The target was the C-terminal domain of a plant M1-family alanyl aminopeptidase. The site considered here consisted of helical surfaces and a short loop between two helices, and the binder was an antibody Fv with a heavy chain (HC) and a light chain (LC).

Target sequence: MTLHMSIHRQTAVYSLIGGFCGSPVNFHAKDGSGYNFLGEIVLQLDKINPQVASRMVSAFSRWRRFDESRQKLAKAQLEKIISANGLSENVFEIASKSLAV

Starting Fv: VH: DVQLQESGPSLVKPSQTLSLTCSVTGDSVRYNQWSWIRKFPGNRLEYMGYVYLIGSTYYNPSLKSRISITRDTSKNQYYLDLNSVTTEDTATYYCANASMVYWGQGTLVTVSA VL: DIVLTQSPATLSVTPGNSVSLSCRASQSVGKRVHWYQQKSHESPRLLIKFASTLLSGIPSRFSGSGSGTDFTLSINSVETEDFGMYFCQQRFSDPLTFGGGTKLEIK

Predicted complex (target, then binder):
Amino acid sequence: MTLHMSIHRQTAVYSLIGGFCGSPVNFHAKDGSGYNFLGEIVLQLDKINPQVASRMVSAFSRWRRFDESRQKLAKAQLEKIISANGLSENVFEIASKSLAV
Amino acid sequence: DVQLQESGPSLVKPSQTLSLTCSVTGDSVRYNQWSWIRKFPGNRLEYMGYVYLIGSTYYNPSLKSRISITRDTSKNQYYLDLNSVTTEDTATYYCANASMVYWGQGTLVTVSA
Amino acid sequence: DIVLTQSPATLSVTPGNSVSLSCRASQSVGKRVHWYQQKSHESPRLLIKFASTLLSGIPSRFSGSGSGTDFTLSINSVETEDFGMYFCQQRFSDPLTFGGGTKLEIK
Repeated sequence: MTLHMSIHRQTAVYSLIGGFCGSPVNFHAKDGSGYNFLGEIVLQLDKINPQVASRMVSAFSRWRRFDESRQKLAKAQLEKIISANGLSENVFEIASKSLAV
Repeated sequence: DVQLQESGPSLVKPSQTLSLTCSVTGDSVRYNQWSWIRKFPGNRLEYMGYVYLIGSTYYNPSLKSRISITRDTSKNQYYLDLNSVTTEDTATYYCANASMVYWGQGTLVTVSA
Repeated sequence: DIVLTQSPATLSVTPGNSVSLSCRASQSVGKRVHWYQQKSHESPRLLIKFASTLLSGIPSRFSGSGSGTDFTLSINSVETEDFGMYFCQQRFSDPLTFGGGTKLEIK
């Protein structure tokens, strides 16, 4: 999936991602594919619109309330996100706060 | 575990293109950022750039469009091309993952007539 | 580009003594500084991420502190295996930049 699309298509993508995060079946897929998908989208959006990216990364903020196997997978995505080069302060603050004990 | 390995020529002539390959095992080059870094004689490290999701790239402005970083997801490799090299491009070149926890061994490339 | 200035350039120490290595950023980078060790003929080894978080497998004699512009790597009771180059790196903004390094050598 590419985020260098026109502004009109970007708005449609943001709406789909919002719906994705609200879908337990898709976001909380057992194999972690939903978390991986969101993590990749957050990193790409961060280069275009950090405020939107930070809103989407907040879907991970309550990861300690997920079941045990999903906690591991969600934590791994947060760790990948904060490791990204030149990550915006918007995303960094949400991701690091989510990882804080 | 993730392993990275650089390969390519150790000697390149001035004005030619320096081309290196990073082979990755234990993770996919399709996702996350995959970087190139170089270390000059005298221990100066320079971050060169990365390739990212669906071929998006970032390049250090110091390299002024001489640099290209690409990938081949079917081979799980990513590549560095540096055009129009001079002797000042002599360095040890490293590939690394996004977190820079995993680095290749490094490959010395000498630019000499 | 954010410039990282490491001092001293060379630090001579007798094993068993403690040292501190300085890294100063030209602008605030929050806590987004990493520290690397590099021994001769090896790749850099990440020691500390985000100013103060010690990587798994790194000896506890290493620690990091600081935020904003001033950062410190401390080594308590230096061991012979600790000699080599130390680099700080900011990850606050692209391009990522490294300090010029501090050589830690035996006195």

Residues are numbered sequentially along each chain, not by an antibody scheme, and those without an HC or LC label belong to the target. All structures and effects on binding were computed, so they are plausible estimates rather than measurements. Each mutant was compared with the template, the best design up to that point. The first template was the starting Fv, whose position on the target could not be modelled reliably.

The first mutant combined HC Leu53 to Phe, in CDR-H2, with LC Arg32 to Gln, in CDR-L1, and came out behind in the prediction. One mutation added bulk and the other removed a positive charge. Neither mutant nor template had a dependable binding mode, so contacts could not explain the difference, and both mutations were dropped.

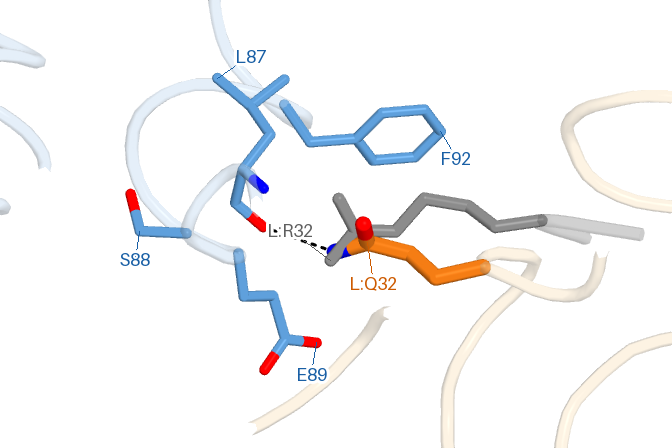
LC Arg32 to Gln is shown near Leu87, Ser88, Glu89 and Phe92, with the old side chain gray, the new one orange and target residues blue. Dashes in these pictures mark polar contacts in a single prediction; some don't hold up in repeat predictions, and the text doesn't count them.

HC Leu53 to Ala, made alone, was predicted to boost binding. The Fv now settled into a defined position, with HC Ala53 just brushing the helical residues Glu40 and Gln44. A methyl group probably fitted against this polar surface where a bulkier side chain could not, a reading consistent with the earlier Phe mutant. This design became the template.

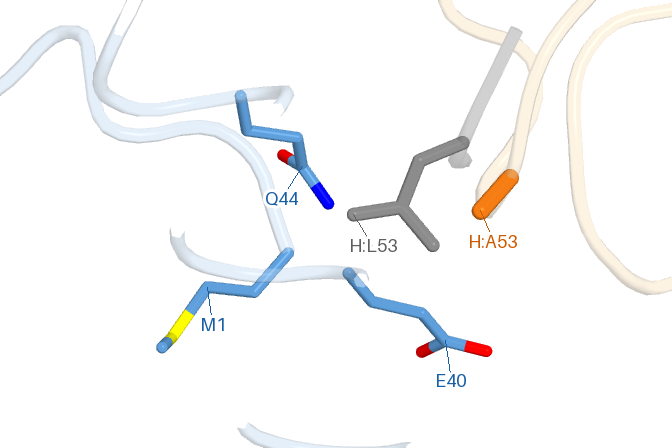
HC Leu53 to Ala is shown with Met1, Glu40 and Gln44.

With LC Arg32 to Ile and LC Arg91 to Ser, the modelled interface deteriorated sharply. In the template, LC Arg32 had hydrogen-bonded to the backbone of Leu87 and lain against Leu87 and Phe92. LC Arg91, in CDR-L3, had bonded to Asn85 and the backbone of Ser83. Ile has no side-chain donor and Ser has little reach, which may be why the mutant lost its defined position. The blame could not be divided, and neither mutation was kept.

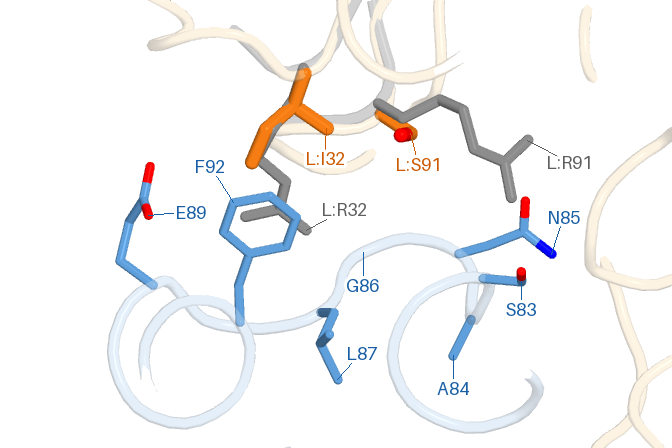
LC Arg32 to Ile and LC Arg91 to Ser are overlaid on the template's pose, beside Ser83 to Leu87, Glu89 and Phe92.

Pairing HC Ser35 to Gln with HC Tyr52 to Leu was predicted to diminish binding. HC Ser35, in CDR-H1, had grazed Asn85, while HC Tyr52 had rested on Leu43 and Gln44. The longer Gln may have crowded the target's loop, or Leu may have replaced the flat ring poorly. The mutant could not be placed with certainty, and the template stood.

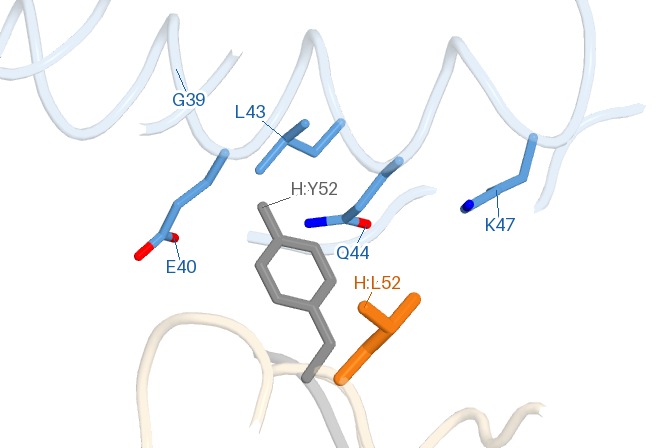
HC Tyr52 to Leu is shown with Glu40, Leu43, Gln44 and Lys47.

A mutant carrying HC Ile54 to Val, LC Asp94 to Phe and LC Leu96 to Gln fell far behind in the prediction. HC Ile54 had leaned on Met1, LC Asp94 had skimmed Asn85 and Gly86, and LC Leu96 had packed against Asn85. No reliable binding mode remained. A large ring and a new polar group may have disturbed the fit of CDR-L3 around the loop, but no mutation was tested alone, and all were discarded.

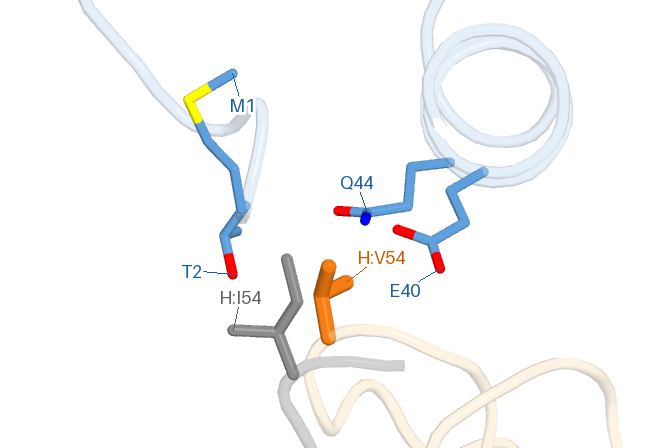
HC Ile54 to Val is overlaid on the template's pose, near Met1, Thr2, Glu40 and Gln44.

When HC Ser56 to Thr was combined with LC Phe50 to Ile, the modelled interface deteriorated. HC Ser56 had made only glancing contact with Thr2, whereas LC Phe50, in CDR-L2, had covered the hydrophobic pair Ile82 and Phe92. Losing that aromatic face seemed the likelier reason that the docking became uncertain. The template was retained.

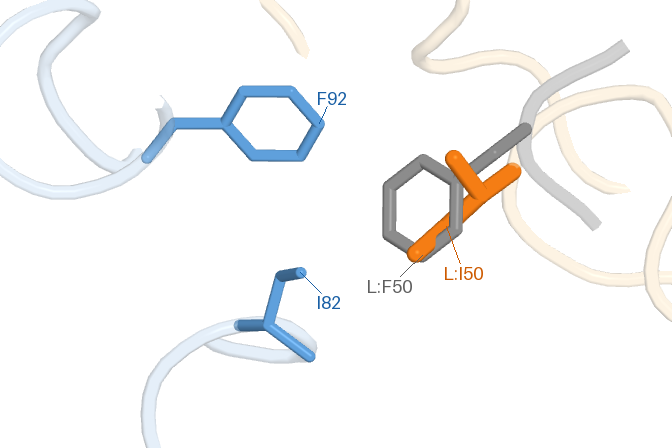
LC Phe50 to Ile is shown with Ile82 and Phe92.

HC Tyr31 to Asn together with HC Ile54 to Ser came out ahead in the prediction. HC Tyr31 had packed against Glu40, but the Asn instead bonded to Lys80 through its own backbone. HC Ser54 left Met1 and lay lightly against Lys47. Packing of HC Asn32 on Lys80 and of HC Tyr52 on Gln44 was lost. Smaller polar residues perhaps suited this charged surface better, and both were carried forward.

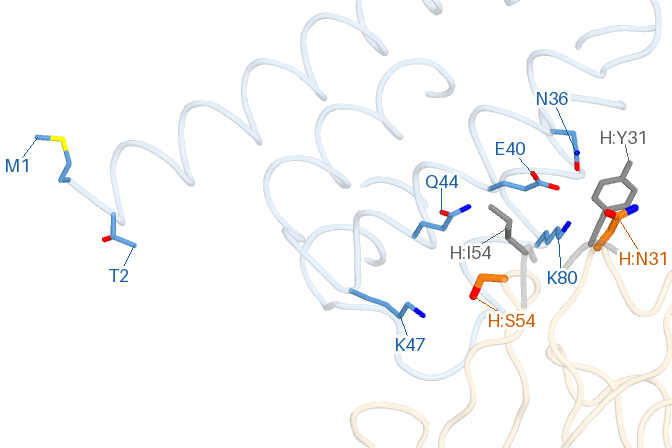
HC Tyr31 to Asn and HC Ile54 to Ser are shown with Met1, Glu40, Lys47 and Lys80.

HC Asn31 to Tyr and HC Ala98 to Gly were together predicted to diminish binding greatly. The Fv lost its settled position, and with it the backbone bond from HC Asn31 to Lys80 and the light touch of HC Ala98 on Ser83 and Asn85. An earlier template had docked with HC Tyr31, so added flexibility from Gly in the short CDR-H3 may have contributed. Both mutations were rejected.

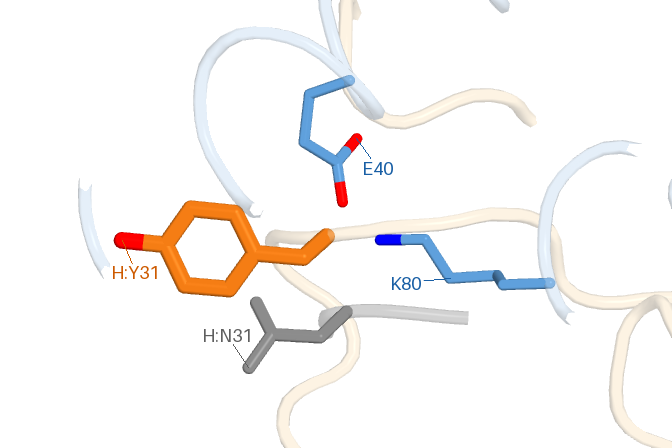
HC Asn31 to Tyr is shown with Glu40 and Lys80.

The modelled interface improved with LC Lys31 to Ile and LC Pro95 to Leu. LC Lys31 had made no lasting contact, but Ile packed against Phe92, plausibly extending the cover over the hydrophobic patch. LC position 95 stayed clear of the target, although removing Pro may have reshaped CDR-L3, since LC Arg91 gained a backbone-to-backbone bond with Gly86. HC Tyr52 gained packing on Leu43. HC Gln33 left Ala84 and moved its bond from the backbone of Asn85 to the side chain, while HC Ser35 lost its bond to that residue. The pair entered the template.

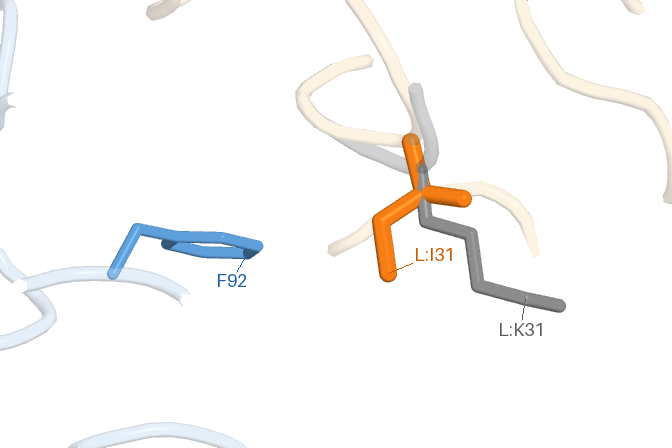
LC Lys31 to Ile is shown with Phe92.

Three CDR-L3 mutations, LC Arg91 to Asn, LC Asp94 to Glu and LC Leu96 to Val, were jointly predicted to boost binding. LC Asn91 preserved the bonds to Ser83, Asn85 and Gly86 and added packing on Asn85, so a compact amide could evidently serve in place of Arg. LC Glu94 kept the salt bridge that Asp had by then formed with Lys47, but lost a backbone bond to Asn85. LC Val96 packed on Asn85 as Leu had done.

Elsewhere, HC Arg30 gained a salt bridge with Glu40, HC Tyr52 moved from Leu43 to pack against and bond with Lys47, and HC Gln33 released Asn85. The benefit may have come from this overall reseating, and all three mutations were adopted.

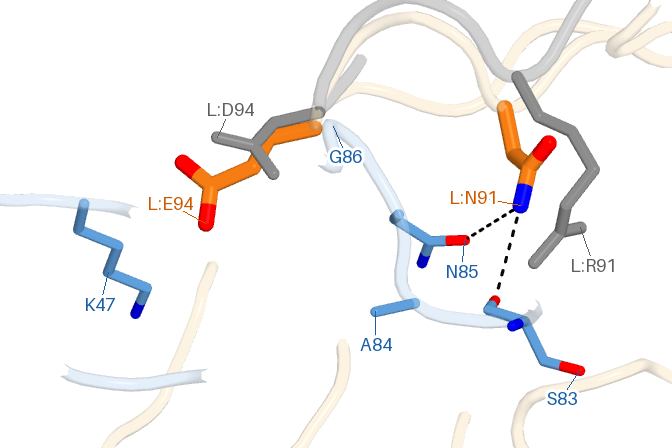
LC Arg91 to Asn and LC Asp94 to Glu are shown with Lys47 and Ser83 to Gly86.

HC Gln33 to Ala with HC Tyr52 to Ser left predicted binding about the same. HC Gln33 had only brushed Leu43, Lys80 and Ala84, but HC Tyr52 had engaged Lys47 closely. Neither replacement held any contact, and HC Tyr50 stopped packing on Asn85. The ring therefore seemed dispensable here, casting some suspicion on HC Gln35 in the earlier mutant that also lacked it. The template was unchanged.

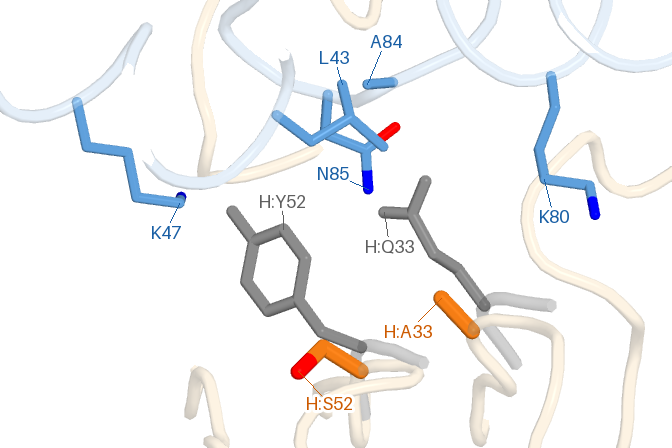
HC Gln33 to Ala and HC Tyr52 to Ser are shown with Leu43, Lys47, Lys80, Ala84 and Asn85.

The combination of HC Arg30 to Asn, LC Asn91 to His and LC Glu94 to Tyr came out behind in the prediction. The salt bridges to Glu40 and Lys47 both disappeared. LC His91 kept the backbone bond to Gly86 and packed on Ser83, but no longer bonded to Ser83 or Asn85. LC Tyr94 lay across Lys47, Asn85 and Gly86, and LC Arg32 gained packing on Leu87. The new packing apparently did not repay the lost polar pairings, and the mutant was set aside.

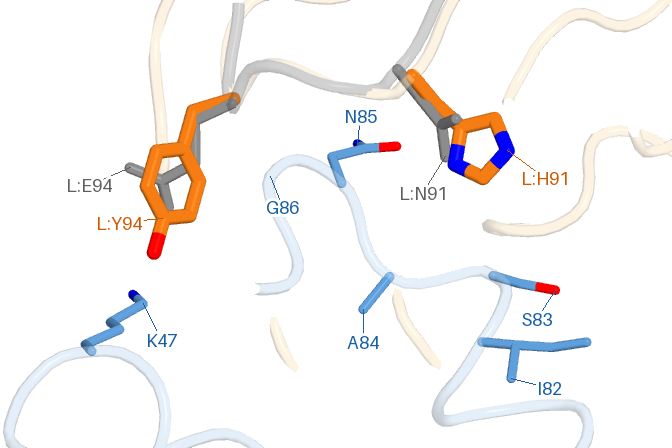
LC Asn91 to His and LC Glu94 to Tyr are shown with Lys47 and Ile82 to Gly86.

HC Ser99 to Ala, in CDR-H3, made little difference to the prediction. Either residue only grazed Ser83, suggesting that the hydroxyl contributed little, although HC Asn32 lost its packing on Lys80. Ser was retained.

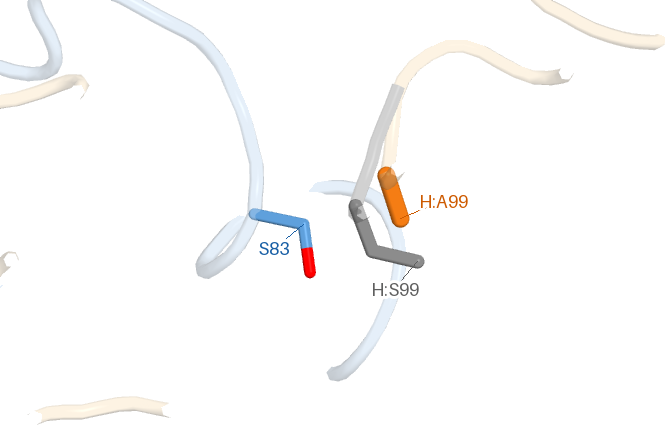
HC Ser99 to Ala is shown with Ser83.

With HC Asn32 to Leu and HC Tyr50 to Gln, the modelled interface held level. Leu kept the packing on Lys80 but could not form its predecessor's hydrogen bond, while Gln traded packing on Asn85 for a bond to it. The salt bridge from HC Arg30 to Glu40 and the bond from HC Tyr47 to Asn85 also vanished, so neither appeared essential. The mutations were not adopted.

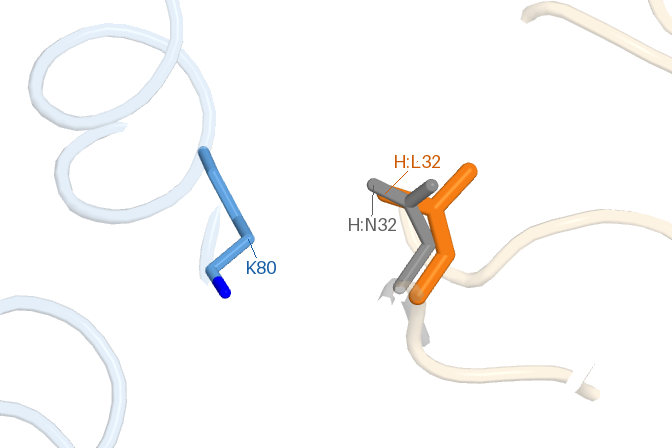
HC Asn32 to Leu is shown with Lys80.

HC Asn31 to Ser plus HC Asn32 to Asp finished roughly even with the template in the prediction. HC Asn31 had by then only skirted Asn36, Glu40 and Lys80, whereas Ser bonded to Lys80 through both backbone and side chain. HC Asp32 packed on Lys80 but lost the hydrogen bond and formed no salt bridge. The bonding seemed merely to have shifted between neighbours, and the template stayed.

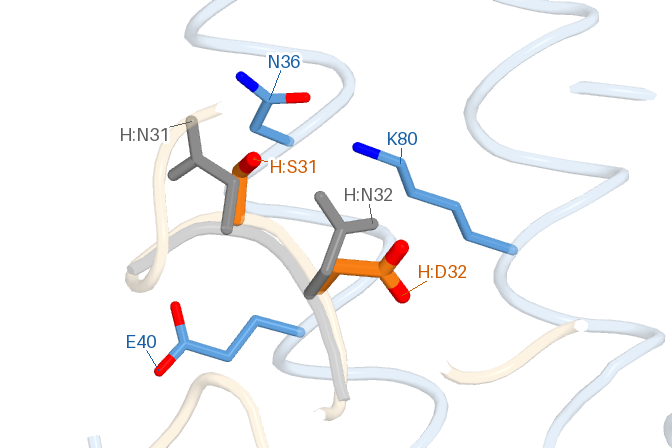
HC Asn31 to Ser and HC Asn32 to Asp are shown with Asn36, Glu40 and Lys80.

The best design overall was thus the template reached with the three CDR-L3 mutations. It carried Asn31, Ala53 and Ser54 in the HC, and Ile31, Asn91, Glu94, Leu95 and Val96 in the LC. It came out far ahead of the starting Fv in the prediction, with a confidently modelled interface.

Final Fv: VH: DVQLQESGPSLVKPSQTLSLTCSVTGDSVRNNQWSWIRKFPGNRLEYMGYVYASGSTYYNPSLKSRISITRDTSKNQYYLDLNSVTTEDTATYYCANASMVYWGQGTLVTVSA VL: DIVLTQSPATLSVTPGNSVSLSCRASQSVGIRVHWYQQKSHESPRLLIKFASTLLSGIPSRFSGSGSGTDFTLSINSVETEDFGMYFCQQNFSELVTFGGGTKLEIK

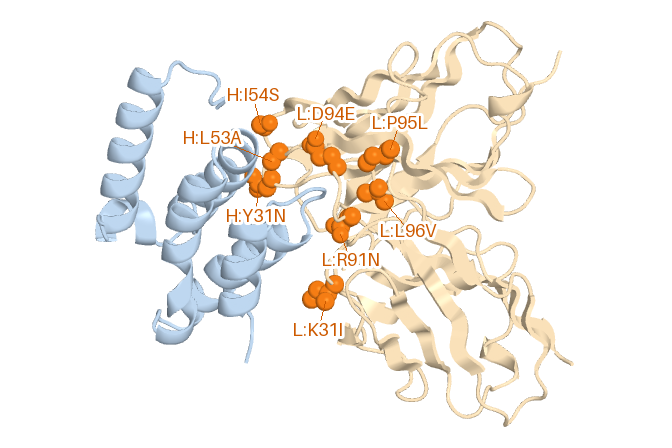
The final complex is shown with the target pale blue, the binder pale orange and the side chains that differ from the start as orange spheres.

The predictions favored a binder that gripped the stretch from Ser83 to Leu87 with hydrogen bonds. LC position 91 needed a polar side chain able to reach Ser83 and Asn85, as Asn and Arg did, while the backbones of LC residues 91 and 93 paired with Gly86. HC Tyr47, HC Tyr50 and LC Val96 further enclosed Asn85. Arg suited LC position 32, where it bonded to the Leu87 backbone, bridged to Glu89 and lay on Phe92. The neighbouring hydrophobic patch favored an aromatic LC Phe50 over Ile82 and Phe92, joined by an aliphatic LC Ile31 on Phe92.

On the charged helical surface, the predictions favored an acid at LC position 94 opposite Lys47 and a small residue at HC position 53 against Glu40, the only gain traced to a single mutation. The contacts of HC Arg30 with Glu40, HC Asn32 with Lys80 and HC Tyr52 with Lys47 were more negotiable. The changes to avoid, mostly inferred from combined mutations, were bulk at HC position 53, Gln at HC position 35, Gly at HC position 98, rings at LC positions 91 and 94, and removal of LC Arg32 or LC Phe50.